# Designing a minibinder for 8-oxo-dGTP diphosphatase

The target was 8-oxo-dGTP diphosphatase: MKKHIEVVAAVIIADQQVLCAQRSDSMSLPLLWEFPGGKVEPGESKSTALKREIKEELLCDIVVEDKITTTTYDYDFGVVHLHSYHCTLQTQAPTLTEHKAMKWLNITELQQLAWAPADISTVNMISQFY

The starting binder was: MLKEKAEKLKKEAEKLAKENGVKVFVEIVPMDDKYFEVNVMFKFGDKGRYNIVADVYKDKIEVAEQTKVDNKEVAKFIEKFLKKIEKLQ

Here is the predicted structure of the unmutated complex.
């Protein structure tokens, strides 16, 4: 049986705009857009993992609000569950450390980007409910 | 059956939302052989969004995550939904 891998993603909303991050040339799925995040580590809550990943990737602090959706990806190495959360900024504006680019977009503009497949369900959900 | 319980919970959420003019999105996610995650998002127009994450096991349903409710009308609706969850135990 395949292992299950828990991954978190932050949908950071400020001033009715959503932070979108572009994957770098060197990443898998290069140049596609995503919500920033990463793997939940052993013994770590999803909220803690998300705050840690956002601090590493964007050098900012967030408040983790409500759950948006879970997307499942079936890879050869395991089943990935991507948990997306609505987040707000606590202190600083984001600064990229790993991604190629970022954009702040109105919710109605999100469909203009080429999203990584794992993020499409989240985009659809926030377009309908946020 | 475990999947059937998760599907019943989804149908109850959708029914309650329809009866009350509330927009709803429900997602059933198989987490492993032991449980399903049922994500329910209710939208009450301008009153906001309220999420309930229910982990559906063979012998129990556990509410793992829930948006804080600070509106009286929304609270009554959410209490009705939580009672539906209890009955599906």
């Amino acid at each position: 049986m395949k292992k299950h891998i828990e991954v978190v993603a932050a949908v950071i909303i400020a001033d009715q705009q959503v932070l979108c991050a572009q994957r770098s040339d060197s990443m898998s799925l290069p140049l596609l857009w995503e919500f920033p995040g990463g793997k939940v580590e052993p013994g770590e809550s999803k909220s803690t993992a998300l705050k840690r990943e956002i601090k590493e990737e964007l050098l900012c602090d967030i408040v983790v609000e409500d759950k948006i959706t879970t997307t499942t990806y079936d890879y050869d190495f395991g089943v990935v569950h991507l948990h997306s959360y609505h987040c707000t900024l606590q202190t600083q504006a984001p600064t990229l450390t790993e991604h190629k680019a970022m954009k702040w977009l109105n919710i109605t503009e999100l469909q203009q980007l080429a999203w990584a497949p794992a993020d499409i369900s989240t985009v659809n959900m926030i377009s309908q409910f946020y | 059956m475990l999947k059937e319980k998760a599907e019943k919970l989804k149908k109850e959420a959708e029914k309650l939302a329809k009866e009350n003019g509330v927009k709803v999105f429900v997602e059933i996610v198989p987490m492993d052989d032991k449980y399903f995650e049922v994500n329910v998002m209710f939208k009450f127009g301008d009153k906001g969004r309220y999420n309930i994450v229910a982990d559906v096991y063979k012998d129990k349903i556990e509410v793992a995550e829930q948006t804080k409710v600070d509106n009286k009308e929304v609270a009554k609706f959410i209490e009705k939904f939580l009672k539906k969850i209890e009955k599906l135990q």

Every structure and binding outcome described here was predicted by computer rather than measured.

## The binder's sheet, from F129 to Y85 on the target

The first candidate changed M to N at position 41, in the binder's second strand, where methionine rested against the target's M125 and F129. With this mutation, the predicted hold on the target tightened, and it entered the parent sequence. Asparagine kept both neighbours, so the contacts did not explain the gain.

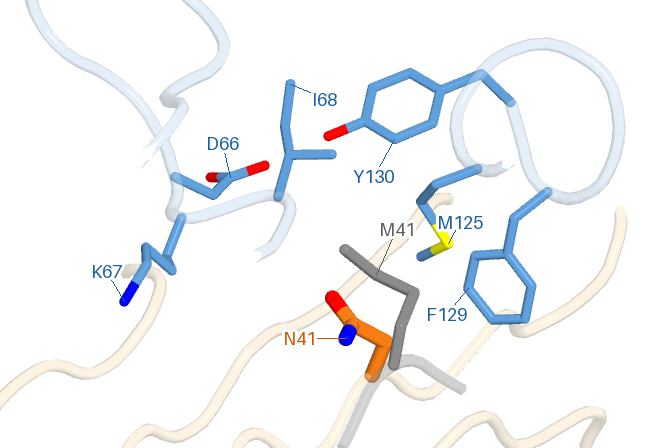
M to N at position 41, with the old side chain gray, the new one orange, and target residues, including M125 and F129, blue. In every panel, a dashed line is a polar contact in that particular model; some don't hold up in repeat predictions, and the text doesn't count them.

Consider R to N at position 49, in the third strand, where arginine lay against the target's F129 and Y130. Predicted binding was far worse, and the binder could not be placed reliably. Asparagine may have been too short to cover those aromatic rings.

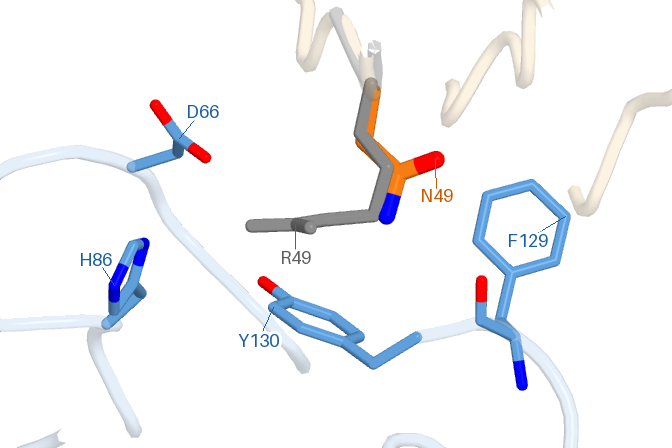
R to N at position 49, overlaid on the parent's pose near target F129 and Y130.

Next came M to I at position 31, a first-strand site touching the target's H81. Per the model, this probably lowered affinity. Isoleucine still reached H81, but the binder's N41 lost contact with target M125. Branching close to the backbone may have changed how the sheet sat.

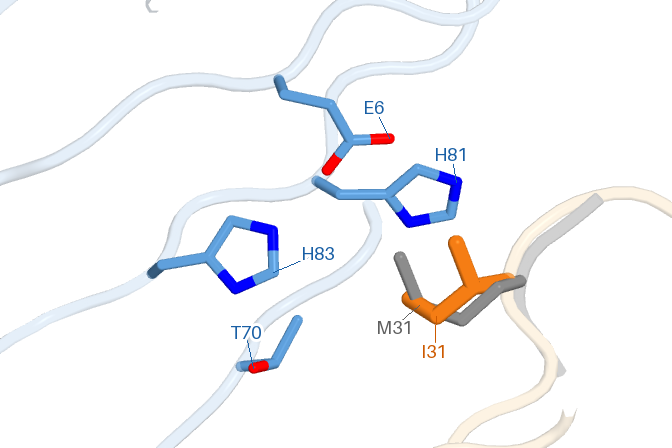
M to I at position 31, beside target T70, H81 and H83.

Changing E to W at position 65, in the fourth strand, replaced a glutamate hydrogen-bonded to the target's Y85. The modelled hold loosened. Tryptophan spread across target V64 through K67 and Y85, but the hydrogen bond disappeared and contacts elsewhere rearranged. The broader footprint apparently did not repay those changes.

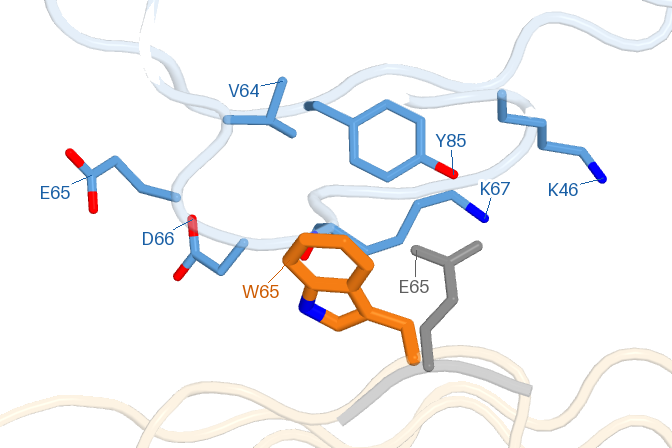
E to W at position 65, with target V64 through K67 and Y85.

## Around the target's K67, T70 and F129

Take E to S at position 37, where the second-strand glutamate formed a salt bridge with the target's K67 and a hydrogen bond with its T70. Computed binding worsened sharply, leaving no dependable arrangement of the complex. Short, uncharged serine presumably could not span both partners.

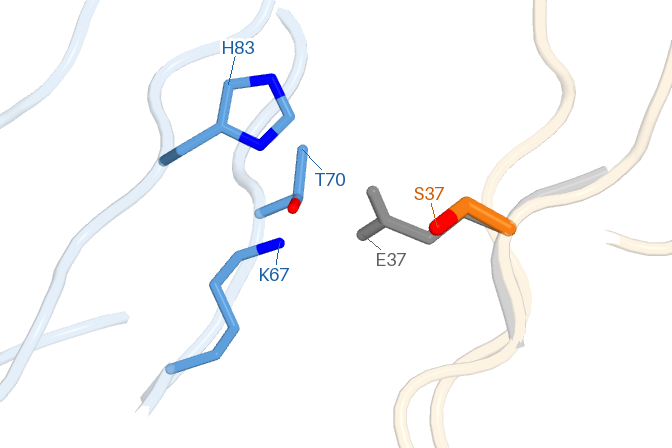
E to S at position 37, overlaid on the parent's pose near target K67 and T70.

Along the same strand, N to Y at position 39 replaced a residue hydrogen-bonded to the backbone of target I68. The model suggested much lower affinity and offered no trustworthy binding position. The tyrosine ring was probably too bulky for this spot.

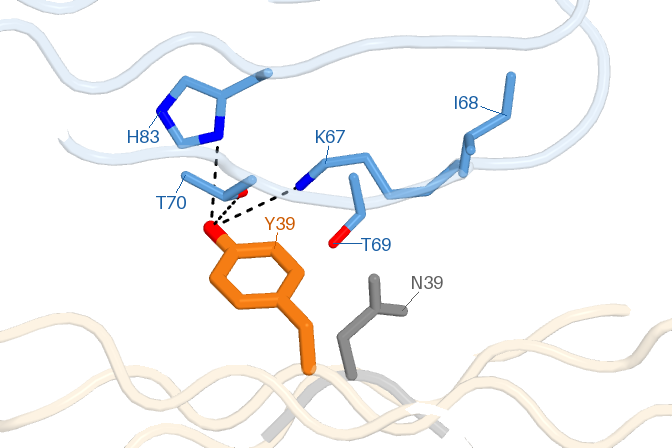
N to Y at position 39, facing target K67 through T70.

Another candidate changed R to I at position 49, revisiting the arginine beside the target's F129 and Y130. The predicted grip weakened. Isoleucine touched both rings and target I68, but the binder shifted, separating its E27 from target T69 and its V29 from target T70. As with asparagine, a shorter reach may have been the problem.

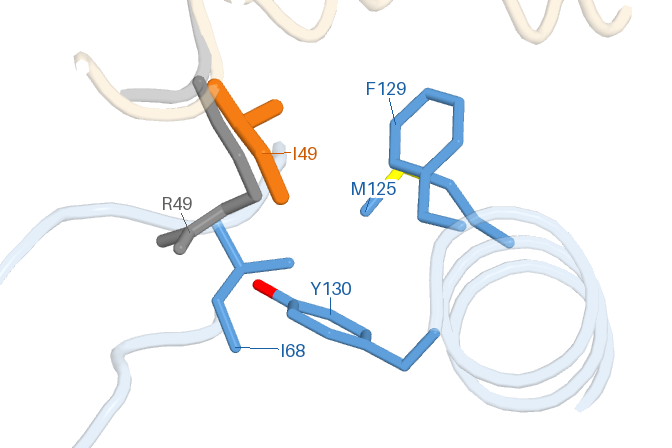
R to I at position 49 near target I68, F129 and Y130, with the old binder overlaid on the new pose.

Now consider N to S at position 51, a third-strand residue that leaned on the target's K67. Predicted binding improved greatly, and the mutation joined N41 in the parent sequence. Serine touched target D66 and K67, and both it and binder N41 gained hydrogen bonds to the K67 backbone, while binder N39 lost its bond to target I68. The smaller side chain likely let the sheet settle closer.

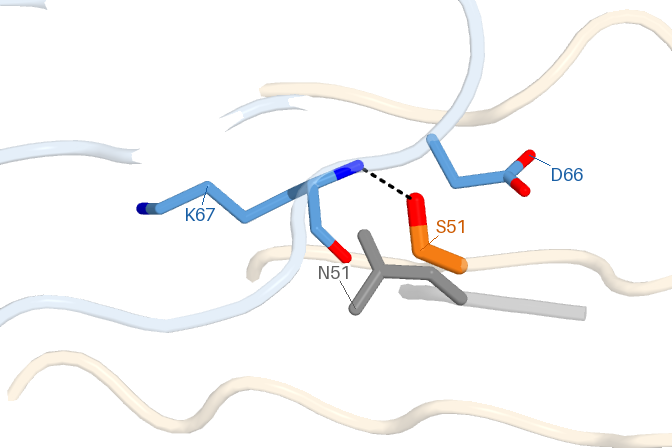
N to S at position 51, beside target D66 and K67.

Changing E to R at position 37 reversed the charge of the residue paired with the target's K67 and T70. According to the model, affinity probably fell steeply, and the binder's placement became uncertain. Arginine would be expected to repel the lysine. Together with the serine result, this suggested a need for negative charge here.

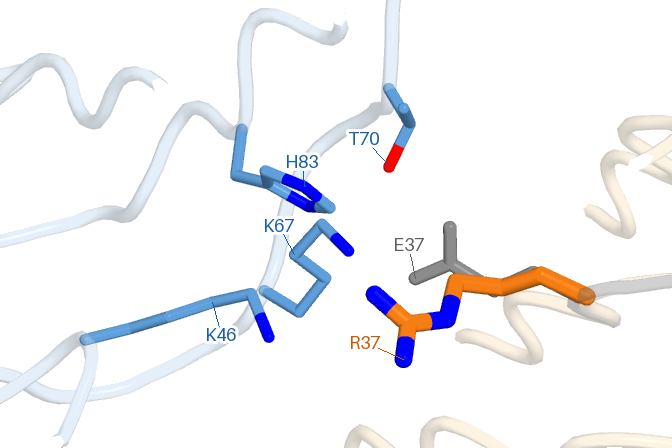
E to R at position 37, overlaid on the parent's pose near target K67 and T70.

The mutation S to E at position 51 replaced the serine nestled against target D66 and bonded to the K67 backbone. The computed hold loosened drastically, with no reliable bound structure. Glutamate may have crowded the site while bringing its negative charge too near D66.

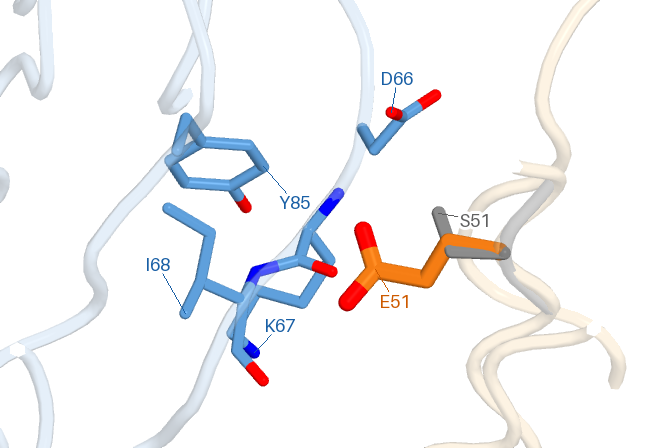
S to E at position 51, overlaid on the parent's pose near target D66 and K67.

## The binder's first two strands and their connecting loop

Take M to L at position 31, where methionine met the target's H81. This tended to leave predicted binding alone, so the parent sequence kept methionine. Leucine touched both H81 and T70 on the target. It branches farther from the backbone than isoleucine, which may explain why it was better tolerated.

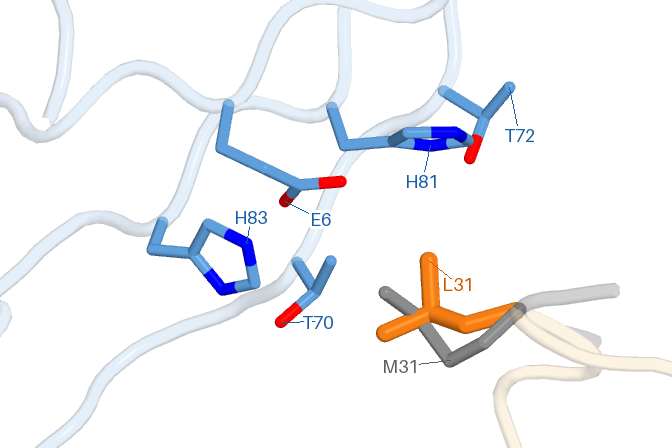
M to L at position 31, beside target T70 and H81.

Then came N to I at position 39, where asparagine now only grazed the target's K67, T69 and T70. Per the model, this probably boosted affinity, and it was carried into the parent sequence. Isoleucine settled against target K67 and T69. Elsewhere, binder D32 gained hydrogen bonds to target H4 and H81, although bonds to target D66 and the T70 backbone were lost. A compact nonpolar side chain seemingly filled this space without tyrosine's bulk.

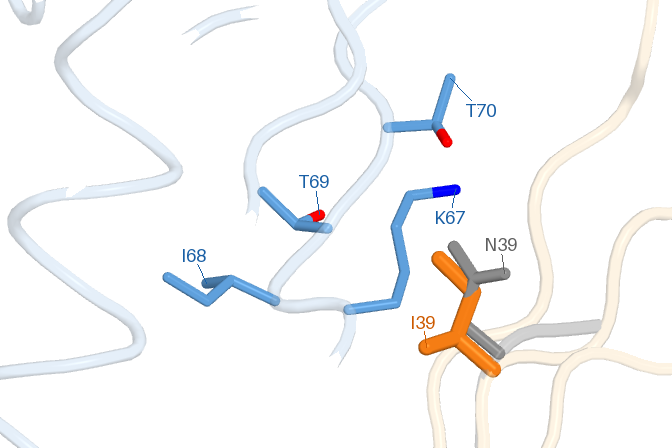
N to I at position 39, facing target K67 through T70.

In the loop, D to S at position 32 replaced the aspartate newly bonded to the target's H4 and H81. The predicted hold was essentially unchanged, and aspartate stayed. Serine made no lasting contact with the target, suggesting that those hydrogen bonds contributed little.

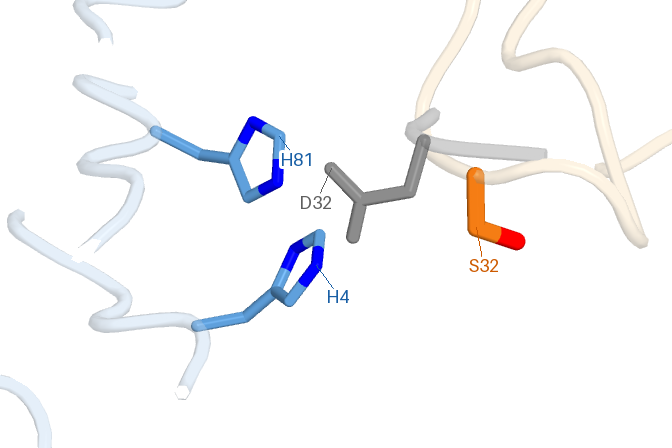
D to S at position 32, near target H4 and H81.

Consider E to M at position 27, where the first-strand glutamate hydrogen-bonded to the target's T69. Modelled binding stayed about level, and the mutation was not kept. Methionine rested against T69 instead, perhaps trading the hydrogen bond for packing of similar value.

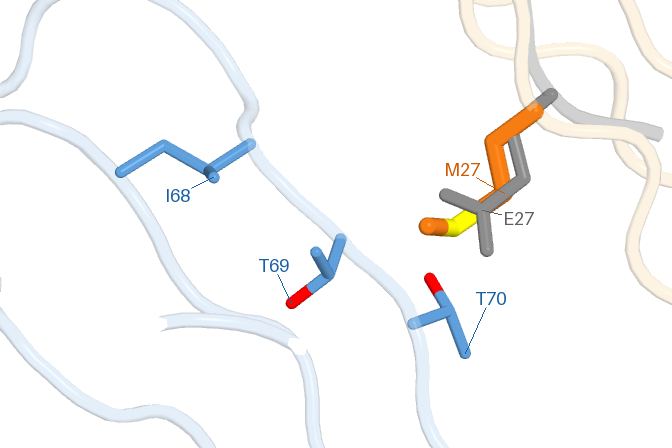
E to M at position 27, beside target I68, T69 and T70.

Changing I to E at position 39 put a charge where isoleucine touched the target's K67 and T69. The model pointed to a large drop in affinity. Yet glutamate formed a salt bridge with target K67 and hydrogen bonds with target T70, while binder D32 lost its bonds to the histidines. Stripping water from a charged group, close to the binder's already negative E37, may have cost more than the new bonds returned.

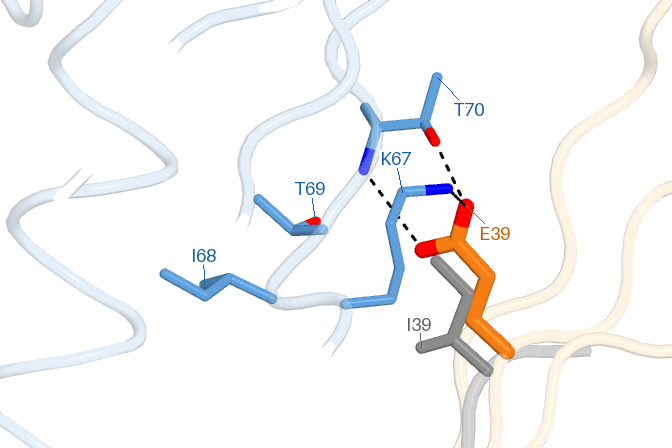
I to E at position 39, facing target K67 through T70.

The mutation K to L at position 43 replaced a second-strand lysine that touched target F129 and hydrogen-bonded to the backbone of F129 and Y130. The computed hold barely changed, so lysine remained. Leucine kept the F129 contact without those bonds, hinting that nonpolar contact was enough here.

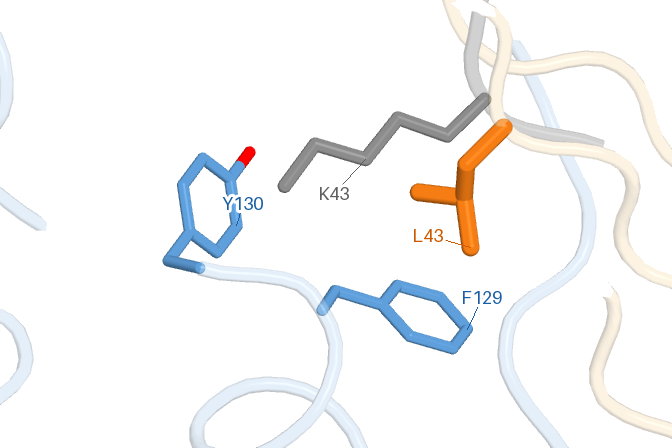
K to L at position 43, beside target F129 and Y130.

## The interface as a whole

The best design combined M to N at position 41, N to S at position 51 and N to I at position 39. It had a confidently modelled interface and was predicted to bind far better than the starting binder.

Its sequence was: MLKEKAEKLKKEAEKLAKENGVKVFVEIVPMDDKYFEVIVNFKFGDKGRYSIVADVYKDKIEVAEQTKVDNKEVAKFIEKFLKKIEKLQ

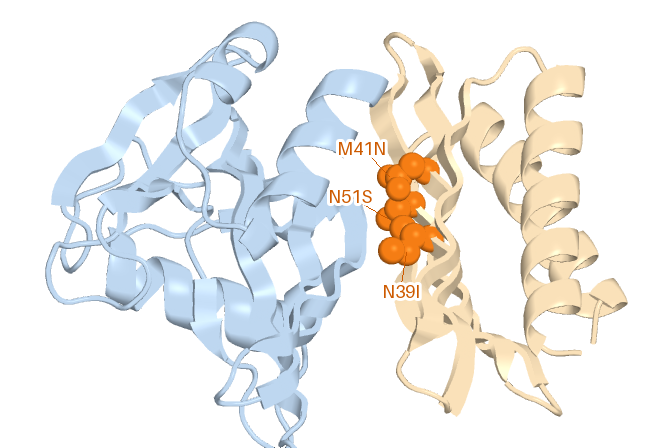
The final complex, with the target pale blue, the binder pale orange and the side chains that differ from the start as orange spheres.

The predictions favored a binder sheet lying across the target's D66 through T70 and reaching its M125, F129 and Y130. Around target K67, they preferred a negatively charged glutamate at binder position 37, a compact nonpolar isoleucine at 39, and small polar residues able to bond to the target backbone, namely asparagine at 41 and serine at 51. Beside the target's aromatic end, they favored the long arginine at binder position 49.

Binder positions 27, 32 and 43 each tolerated a mutation that removed hydrogen bonds, and position 31 accepted leucine. The predictions argued against serine or a positive charge at 37, a large ring or negative charge at 39, shorter side chains at 49, glutamate at 51, isoleucine at 31 and tryptophan in place of the glutamate at 65. Matching size and charge to each site was a better guide to predicted binding than simply adding contacts.